A site built from helices and adjoining loops, with nonpolar side chains set among charged and amide groups, poses a chemical problem: a binder has to cover the nonpolar surface without burying polar groups that lack partners. Here the site belonged to profilin, an actin-binding protein, from Clupeocephala, and the binder was a 116-residue nanobody. All structures and binding outcomes were computed predictions, and none was measured experimentally.

Target sequence: MADWADYIKVTLKDKLIKDVAVVGFYNNKAVWASKPGGLMAAISPLEVDALVGRDRGILLKMGATVGGQKVLVIRDCMVGSESEPHFVDLRTKGTDGMAITVVQTQKALVVLMGKRGVHAALINNKACAMAHYLKDHGV

Starting nanobody: EVQLVESGGGQVETGGSLRLSCQASGSFYNDSQIAWFRQRPGKEREFVATIVHADVQETYGSSVKGRFTISRDNAKSTVYLQMNSLKPEDTAVYYCYAQIRWYASWGQGTQVTVSS

Modelled complex:
């Protein structure tokens, strides 16, 4: 797939998805693609470092922000896991917590956020499928 | 393209039971995550149940937990929703939803009506 805009558009056709971004996590920790005007477009290099950093302790105990949104870790399989995919499941803080899954590819992170009331398992499954597609295409 | 066909809806009295079926296209069934949603009169579409493909782990919405059971028959490419102890509040159009890779597909829905 050579067109990030189409990748984002296809993802957003699913009515259950609120937001999406593809973010670099090595030398270029910028947002490569995102929903225009979406919350995940604001993901910062510091937030990327927290999500993929080897020291999982602070993330697991205190949570983090993603695109400025305060989140708690629900399940962490990003670092030290023997099996793919490498991901972390998060939930935004507050009464209307929304599921966020971050999945690692070779070069990027797929960040997928579900709408209110959407079960985390559906978000995880979709994010992992999206990451698999990117890996098959050298990302 | 995945086609989803729901069946098993109908009318039932309070306290009764119904079993809904969602049959997916056979060639894509093993690659899909299937869930049930419903839309009650005047309400937004809400999550009912999903079965996690890899671990056969079921997850339910709070309003149906303990009364509804999701299951699958891989030989028939079908996911079931067993609905017990039905209440008038369960009256809704029930929709099957499938994820295939990052695409989504919806069935056309089946009406469930629970009478007092």
């Amino acid at each position: 797939m050579a067109d990030w805009a189409d990748y984002i558009k296809v993802t957003l056709k699913d009515k259950l998805i609120k937001d999406v971004a593809v973010v670099g996590f090595y030398n270029n920790k910028a947002v490569w693609a995102s929903k225009p005007g979406g919350l995940m477009a604001a993901i910062s290099p510091l937030e990327v470092d927290a999500l993929v950093g080897r020291d999982r302790g602070i993330l697991l105990k205190m949570g983090a922000t993603v695109g400025g949104q305060k989140v708690l870790v629900i399940r962490d399989c990003m670092v030290g896991s023997e099996s793919e995919p490498h991901f972390v499941d998060l939930r935004t803080k507050g009464t209307d917590g929304m599921a966020i899954t971050v999945v690692q590819t070779q070069k990027a992170l797929v960040v997928l956020m579900g709408k209110r009331g959407v079960h985390a398992a559906l978000i995880n499954n979709k994010a992992c499928a999206m990451a698999h597609y990117l890996k098959d295409h050298g990302v | 393209e995945v086609q989803l066909v729901e069946s098993g809806g109908g009318q039932v009295e309070t306290g009764g039971s119904l079993r809904l079926s969602c049959q997916a296209s056979g060639s894509f069934y093993n690659d899909s995550q299937i869930a049930w949603f419903r839309q009650r009169p005047g309400k937004e579409r809400e999550f009912v149940a999903t079965i996690v493909h890899a671990d056969v782990q079921e997850t339910y919405g709070s309003s149906v937990k303990g009364r509804f059971t999701i299951s699958r028959d891989n030989a028939k490419s079908t996911v079931y929703l067993q609905m017990n102890s039905l209440k008038p509040e369960d009256t809704a159009v029930y929709y099957c939803y499938a994820q295939i890779r990052w695409y989504a597909s919806w069935g056309q829905g089946t009406q469930v009506t629970v009478s007092s």

Numbering runs sequentially along each chain rather than by an antibody scheme. Mutations are always in the binder, and each variant was made from and compared with the baseline, the best design up to that point.

In the starting model, binder framework residues F37, F47 and W106 lay against target L16, H119 and L122. CDR1 reached target L122 and N125, while CDR3 extended from target D14 to V10, K126 and Y133.

## Variant 1: position 33

The Q33→L variant was predicted to bind far more strongly than the starting design. Both side chains at this CDR1 position rested on target L122 and N125. The glutamine amide had made no hydrogen bond to the target, so leucine probably offered L122 a better nonpolar partner at little cost. Binder T50 also came to touch L122, and binder Q99 gained a hydrogen bond to the target K126 backbone, while binder W102 stopped packing against K126. This variant became the baseline.

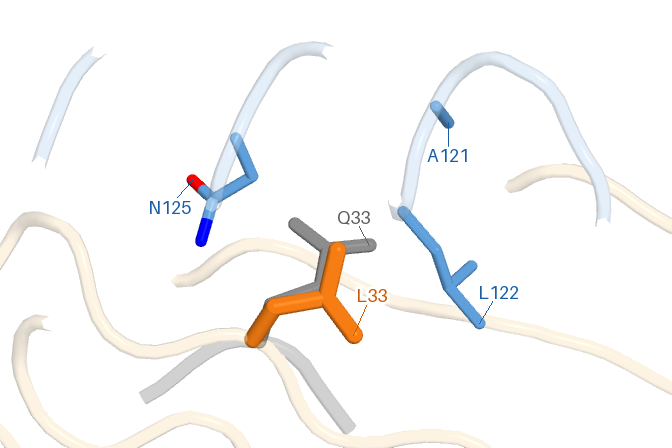
Q33→L beside target A121, L122 and N125, with the old side chain in gray, the new one in orange and target residues in blue. These views use one predicted model apiece and draw its polar contacts as dashes; the discussion ignores those that don't recur across predictions.

## Variant 2: positions 33, 50 and 59

With L33→Q/T50→I/T59→L, the modelled complex seemed far more loosely bound, and no reliable pose emerged. The variant undid the leucine substitution and enlarged the CDR2 threonines that touched target L122 (T50) and H119 (T59). Since the starting design had docked with Q33, crowding in CDR2 may have added to the loss. The baseline was kept.

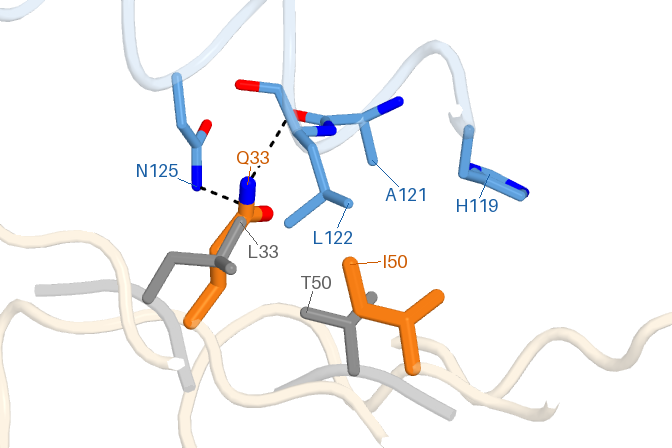
L33→Q and T50→I near target H119, A121, L122 and N125.

## Variant 3: position 102

The binder carrying W102→L was predicted to fall far below the baseline and could not be placed with confidence. In CDR3, W102 had spread across target Y7, V10, T11, A129, M130 and Y133, and its backbone had hydrogen-bonded to K126. With the loop arranged this way, leucine was presumably too small to replace the indole ring. The mutation was set aside.

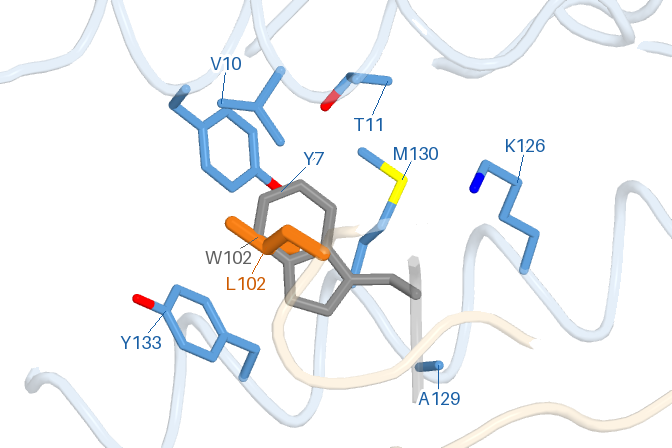
W102→L among target Y7, V10, T11, K126, A129, M130 and Y133.

## Variant 4: positions 31, 33 and 103

Set against the baseline, D31→E/L33→T/Y103→F was a far weaker predicted binder, had no dependable pose and was dropped. The backbone of binder D31 had bonded to target N125, and binder Y103 had leaned on target V10. Placing a shorter, polar threonine beside target L122 was a plausible liability, although the mutations were not tested separately.

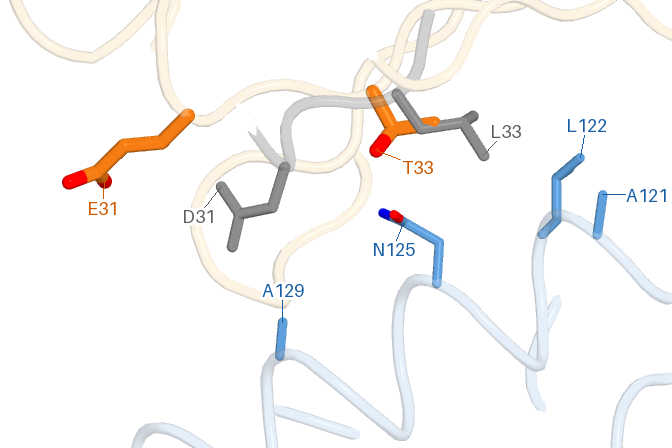
L33→T and D31→E, laid onto the baseline pose, near target A121, L122, N125 and A129.

## Variant 5: positions 31, 99 and 104

With D31→L/Q99→R/A104→T, predicted binding was far looser and the docking uncertain. Binder Q99 had hydrogen-bonded to target N125 and to the backbone of L122 and K126, and binder A104 had sat against target D14. Arginine may have broken the Q99 network while bringing positive charge close to K126, but no single mutation could be blamed. None was retained.

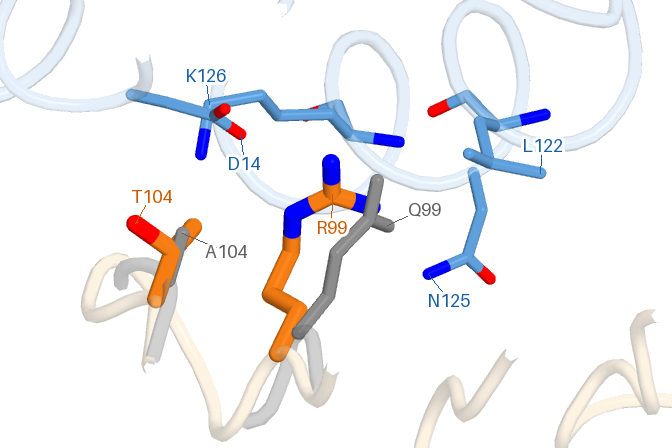
Q99→R and A104→T, laid onto the baseline pose, near target D14, L122, N125 and K126.

## Variant 6: position 97

The binder carrying Y97→M greatly underperformed the baseline in predicted binding and lacked a credible pose. This CDR3 tyrosine had hydrogen-bonded to target D14 while packing against D14, L16 and L122. Methionine kept the nonpolar character but supplied neither the flat ring nor the hydroxyl, which probably explained the loss. Tyrosine stayed.

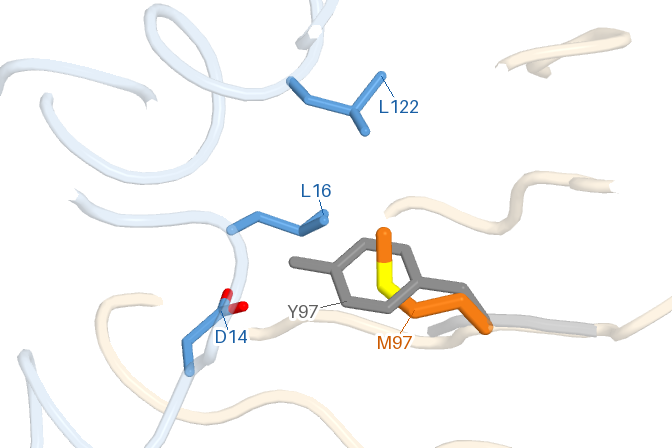
Y97→M, laid onto the baseline pose, beside target D14, L16 and L122.

## Variant 7: position 97

The Y97→W variant was a far weaker predicted binder than the baseline, again without a trustworthy pose, and was discarded. Tryptophan is aromatic and can donate a hydrogen bond, but it is wider and its donor sits elsewhere. The space between target D14, L16 and L122 therefore appeared to suit the particular geometry of tyrosine.

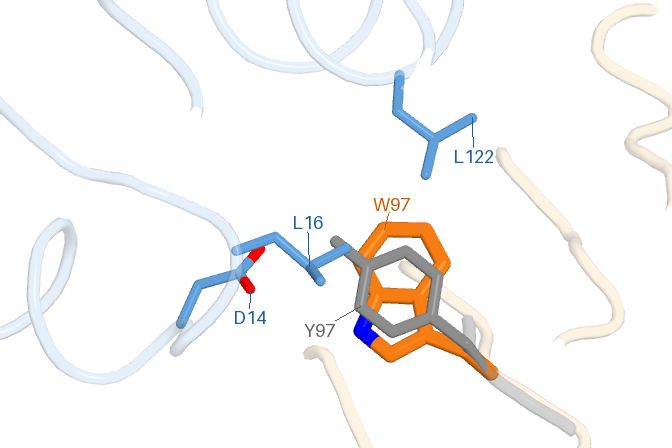
Y97→W, laid onto the baseline pose, beside target D14, L16 and L122.

## Variant 8: positions 31, 97 and 102

With D31→S/Y97→R/W102→R, the computed complex seemed far less tightly bound and its arrangement was unresolved. Arginine at 97 might in principle have paired with target D14. However, both arginines replaced rings that had covered largely nonpolar target surface, where burying a charge is likely to be costly. The baseline stood.

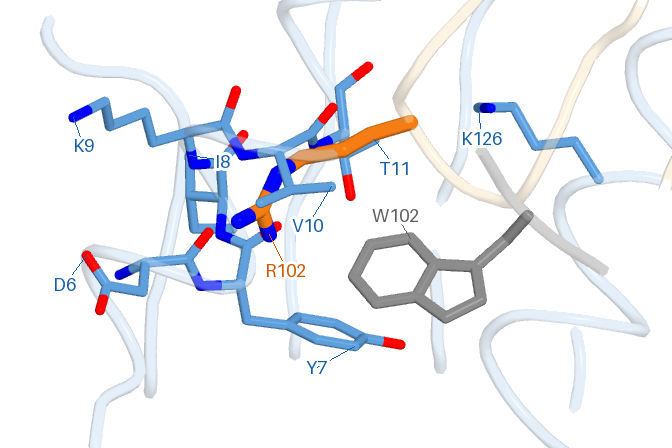
W102→R, laid onto the baseline pose, near target D6, Y7, I8, K9, V10, T11 and K126.

## Variant 9: position 31

The binder carrying D31→R was predicted to bind less well than the baseline, and it docked differently. Whereas the D31 backbone had bonded to target N125, R31 formed a salt bridge with target E84 and hydrogen bonds to the backbone of C77 and P85. The reversed charge may have drawn CDR1 toward this other patch, but the new contacts evidently did not make up for the original pose. The mutation was not kept.

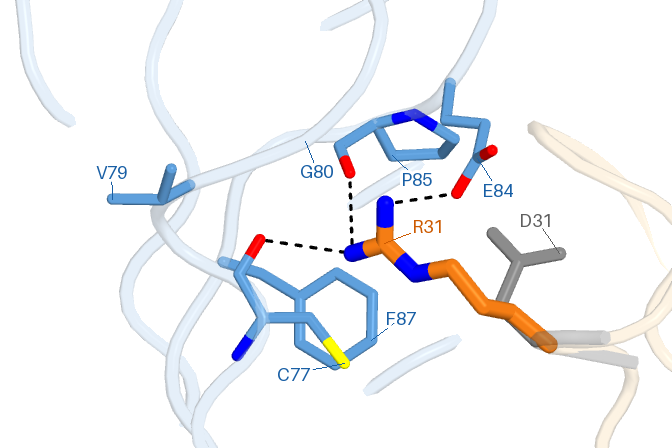
D31→R, with the old binder laid onto the new pose, near target C77, V79, G80, E84, P85 and F87.

## Variant 10: positions 31, 97 and 103

Relative to the baseline, D31→E/Y97→H/Y103→W was a far weaker predicted binder with no well-defined pose, and it was dropped. Histidine may have been too short to span target D14 and L16 as tyrosine had, consistent with the other replacements at 97. The longer acid at 31 and the bulkier ring beside target V10 could also have contributed.

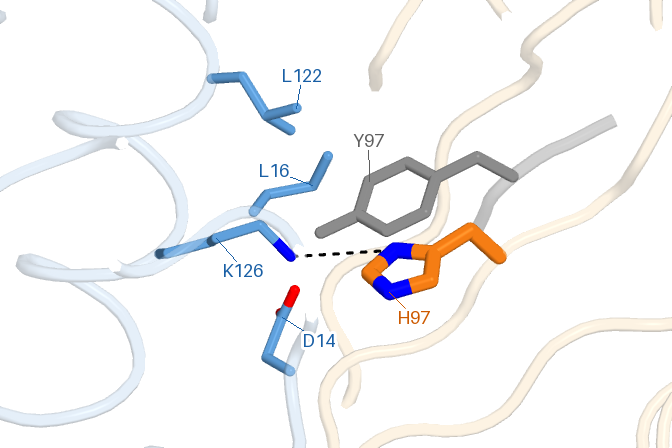
Y97→H near target D14, L16, L122 and K126.

## Variant 11: positions 52, 100 and 101

With V52→E/I100→N/R101→A, the modelled complex seemed more tightly bound. Binder I100 had made no stable contact, and R101 had only grazed target A129. Now the N100 backbone bonded to target K126, while A101 packed against target A129 and Y133 and made a backbone hydrogen bond to Y7. In CDR2, E52 merely brushed target N125, as valine had.

Binder W102 traded its backbone bond to target K126 for a hydrogen bond to Y133. Binder D31 lost its bond to target N125, and Y97 its contact with L122. The pattern suggested that CDR3 had reseated, perhaps helped by the smaller residue at 101. All three mutations entered the baseline.

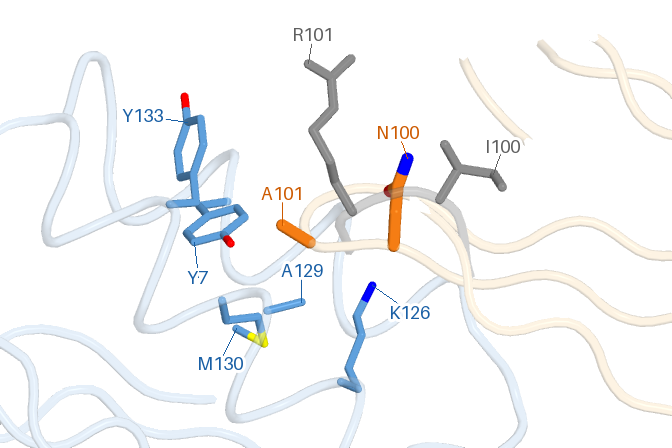
R101→A and I100→N, with the old binder laid onto the new pose, near target Y7, K126, A129, M130 and Y133.

## Variant 12: positions 34, 102 and 104

The binder carrying I34→V/W102→L/A104→S outperformed the baseline in predicted binding. Serine at 104 kept the contact with target D14 and added a hydrogen bond, as suits a small hydroxyl beside a carboxylate. Binder L102 still packed against target Y7 and Y133 but lost the V10 contact and the hydrogen bond to Y133. Position 34 stayed off the interface, and binder F47 and T59 released target L122 and H119, respectively.

W102→L alone had been very damaging in variant 3. It may have been tolerated here because A101 now shared the Y133 surface, or because the accompanying mutations compensated. The three were carried forward together.

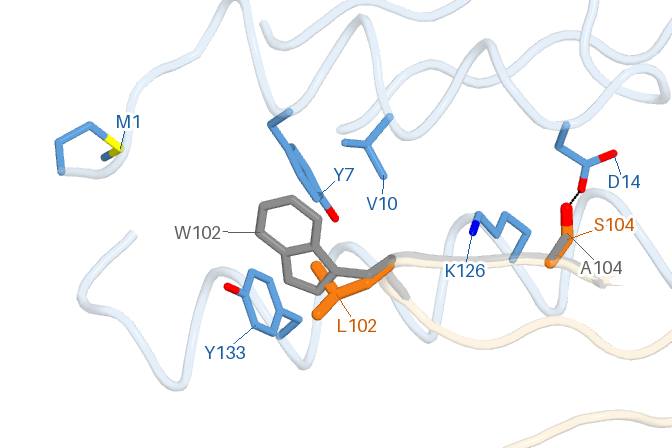
W102→L and A104→S near target M1, Y7, V10, D14, K126 and Y133.

## Variant 13: positions 99, 102 and 104

The Q99→Y/L102→I/S104→T variant was a far weaker predicted binder than the baseline. Binder Y99 packed more broadly and bonded to target N125, but lost glutamine's hydrogen bonds to the L122 and K126 backbone. I102 no longer reached target Y7, T104 made no hydrogen bond to target D14, and Y103 left target V10. These losses apparently outweighed new packing on target A121, L122 and M130, and the baseline was unchanged.

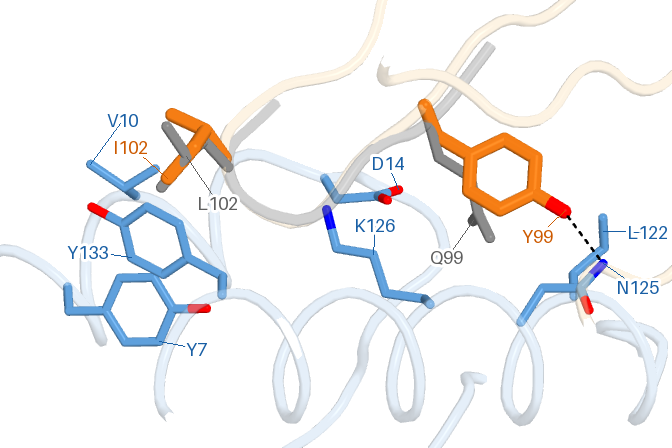
Q99→Y and L102→I near target Y7, V10, D14, L122, N125, K126 and Y133.

## Variant 14: position 54

With A54→K, the computed complex seemed about as tightly bound as before. Neither residue at this CDR2 position made lasting contact with the target, so the added charge probably faced solvent. Alanine was retained.

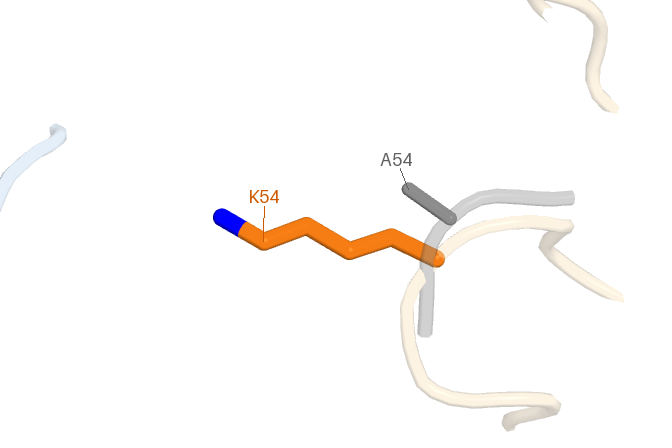
A54→K, with no target residue close enough to be drawn.

## Variant 15: position 31

The binder carrying D31→L was predicted to bind better than the baseline. Neither side chain engaged the target steadily, so direct contacts did not explain the gain. Leucine may instead have shifted CDR1, since neighbouring S32 now bonded to target N125 through both backbone and side chain. Binder F47 regained target L122, while Q99 lost its bond to the K126 backbone. The mutation was adopted.

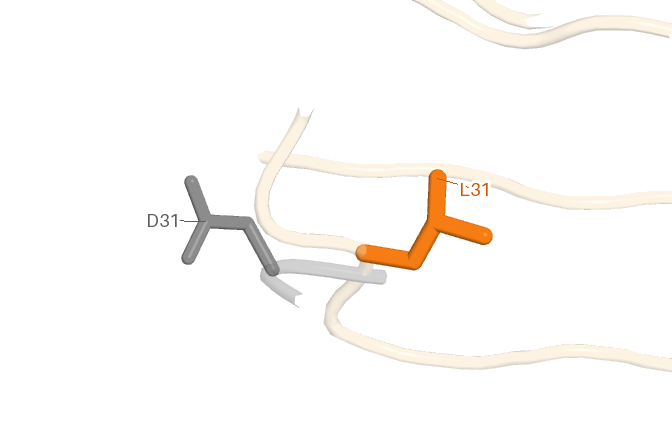
D31→L, with no target residue close enough to be drawn.

## Overall design and site preferences

Variant 15 was the best design overall, combining D31→L/Q33→L/I34→V/V52→E/I100→N/R101→A/W102→L/A104→S. It was predicted to bind far better than the starting nanobody, with a confidently modelled interface.

Final nanobody: EVQLVESGGGQVETGGSLRLSCQASGSFYNLSLVAWFRQRPGKEREFVATIEHADVQETYGSSVKGRFTISRDNAKSTVYLQMNSLKPEDTAVYYCYAQNALYSSWGQGTQVTVSS

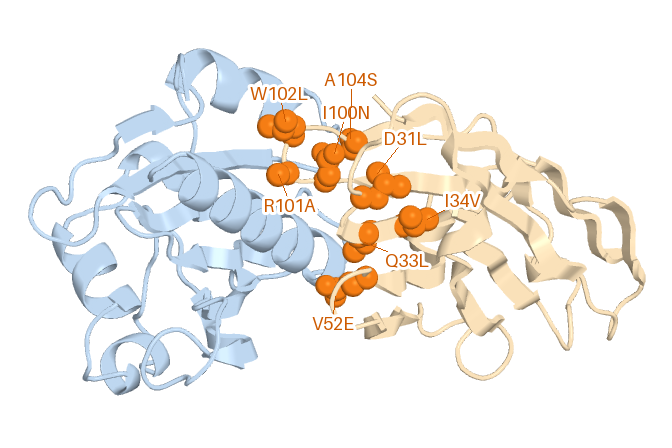
The final complex, with the target in pale blue, the binder in pale orange and side chains that differ from the start as orange spheres.

The predictions favored nonpolar cover for target L122, supplied by binder L33, F37, F47 and Y97, and for target L16, supplied by Y97 and W106. Around that core they favored well-placed hydrogen-bond partners: binder Y97 and S104 for target D14, and S32, E52 and Q99 for target N125. Along CDR3, backbone bonds from N100 and A101 held target K126 and Y7, small A101 and nonpolar L102 met target Y133, and Y103 covered target V10. At position 31, leucine was preferred to aspartate in the final background.

The predictions disfavored replacing Y97, putting arginine at 31, and shrinking W102 without other changes in the loop. More tentatively, because these mutations came in groups, they argued against polar residues at 33, larger residues at 99, threonine at 104 and charge on the nonpolar surface beneath 102.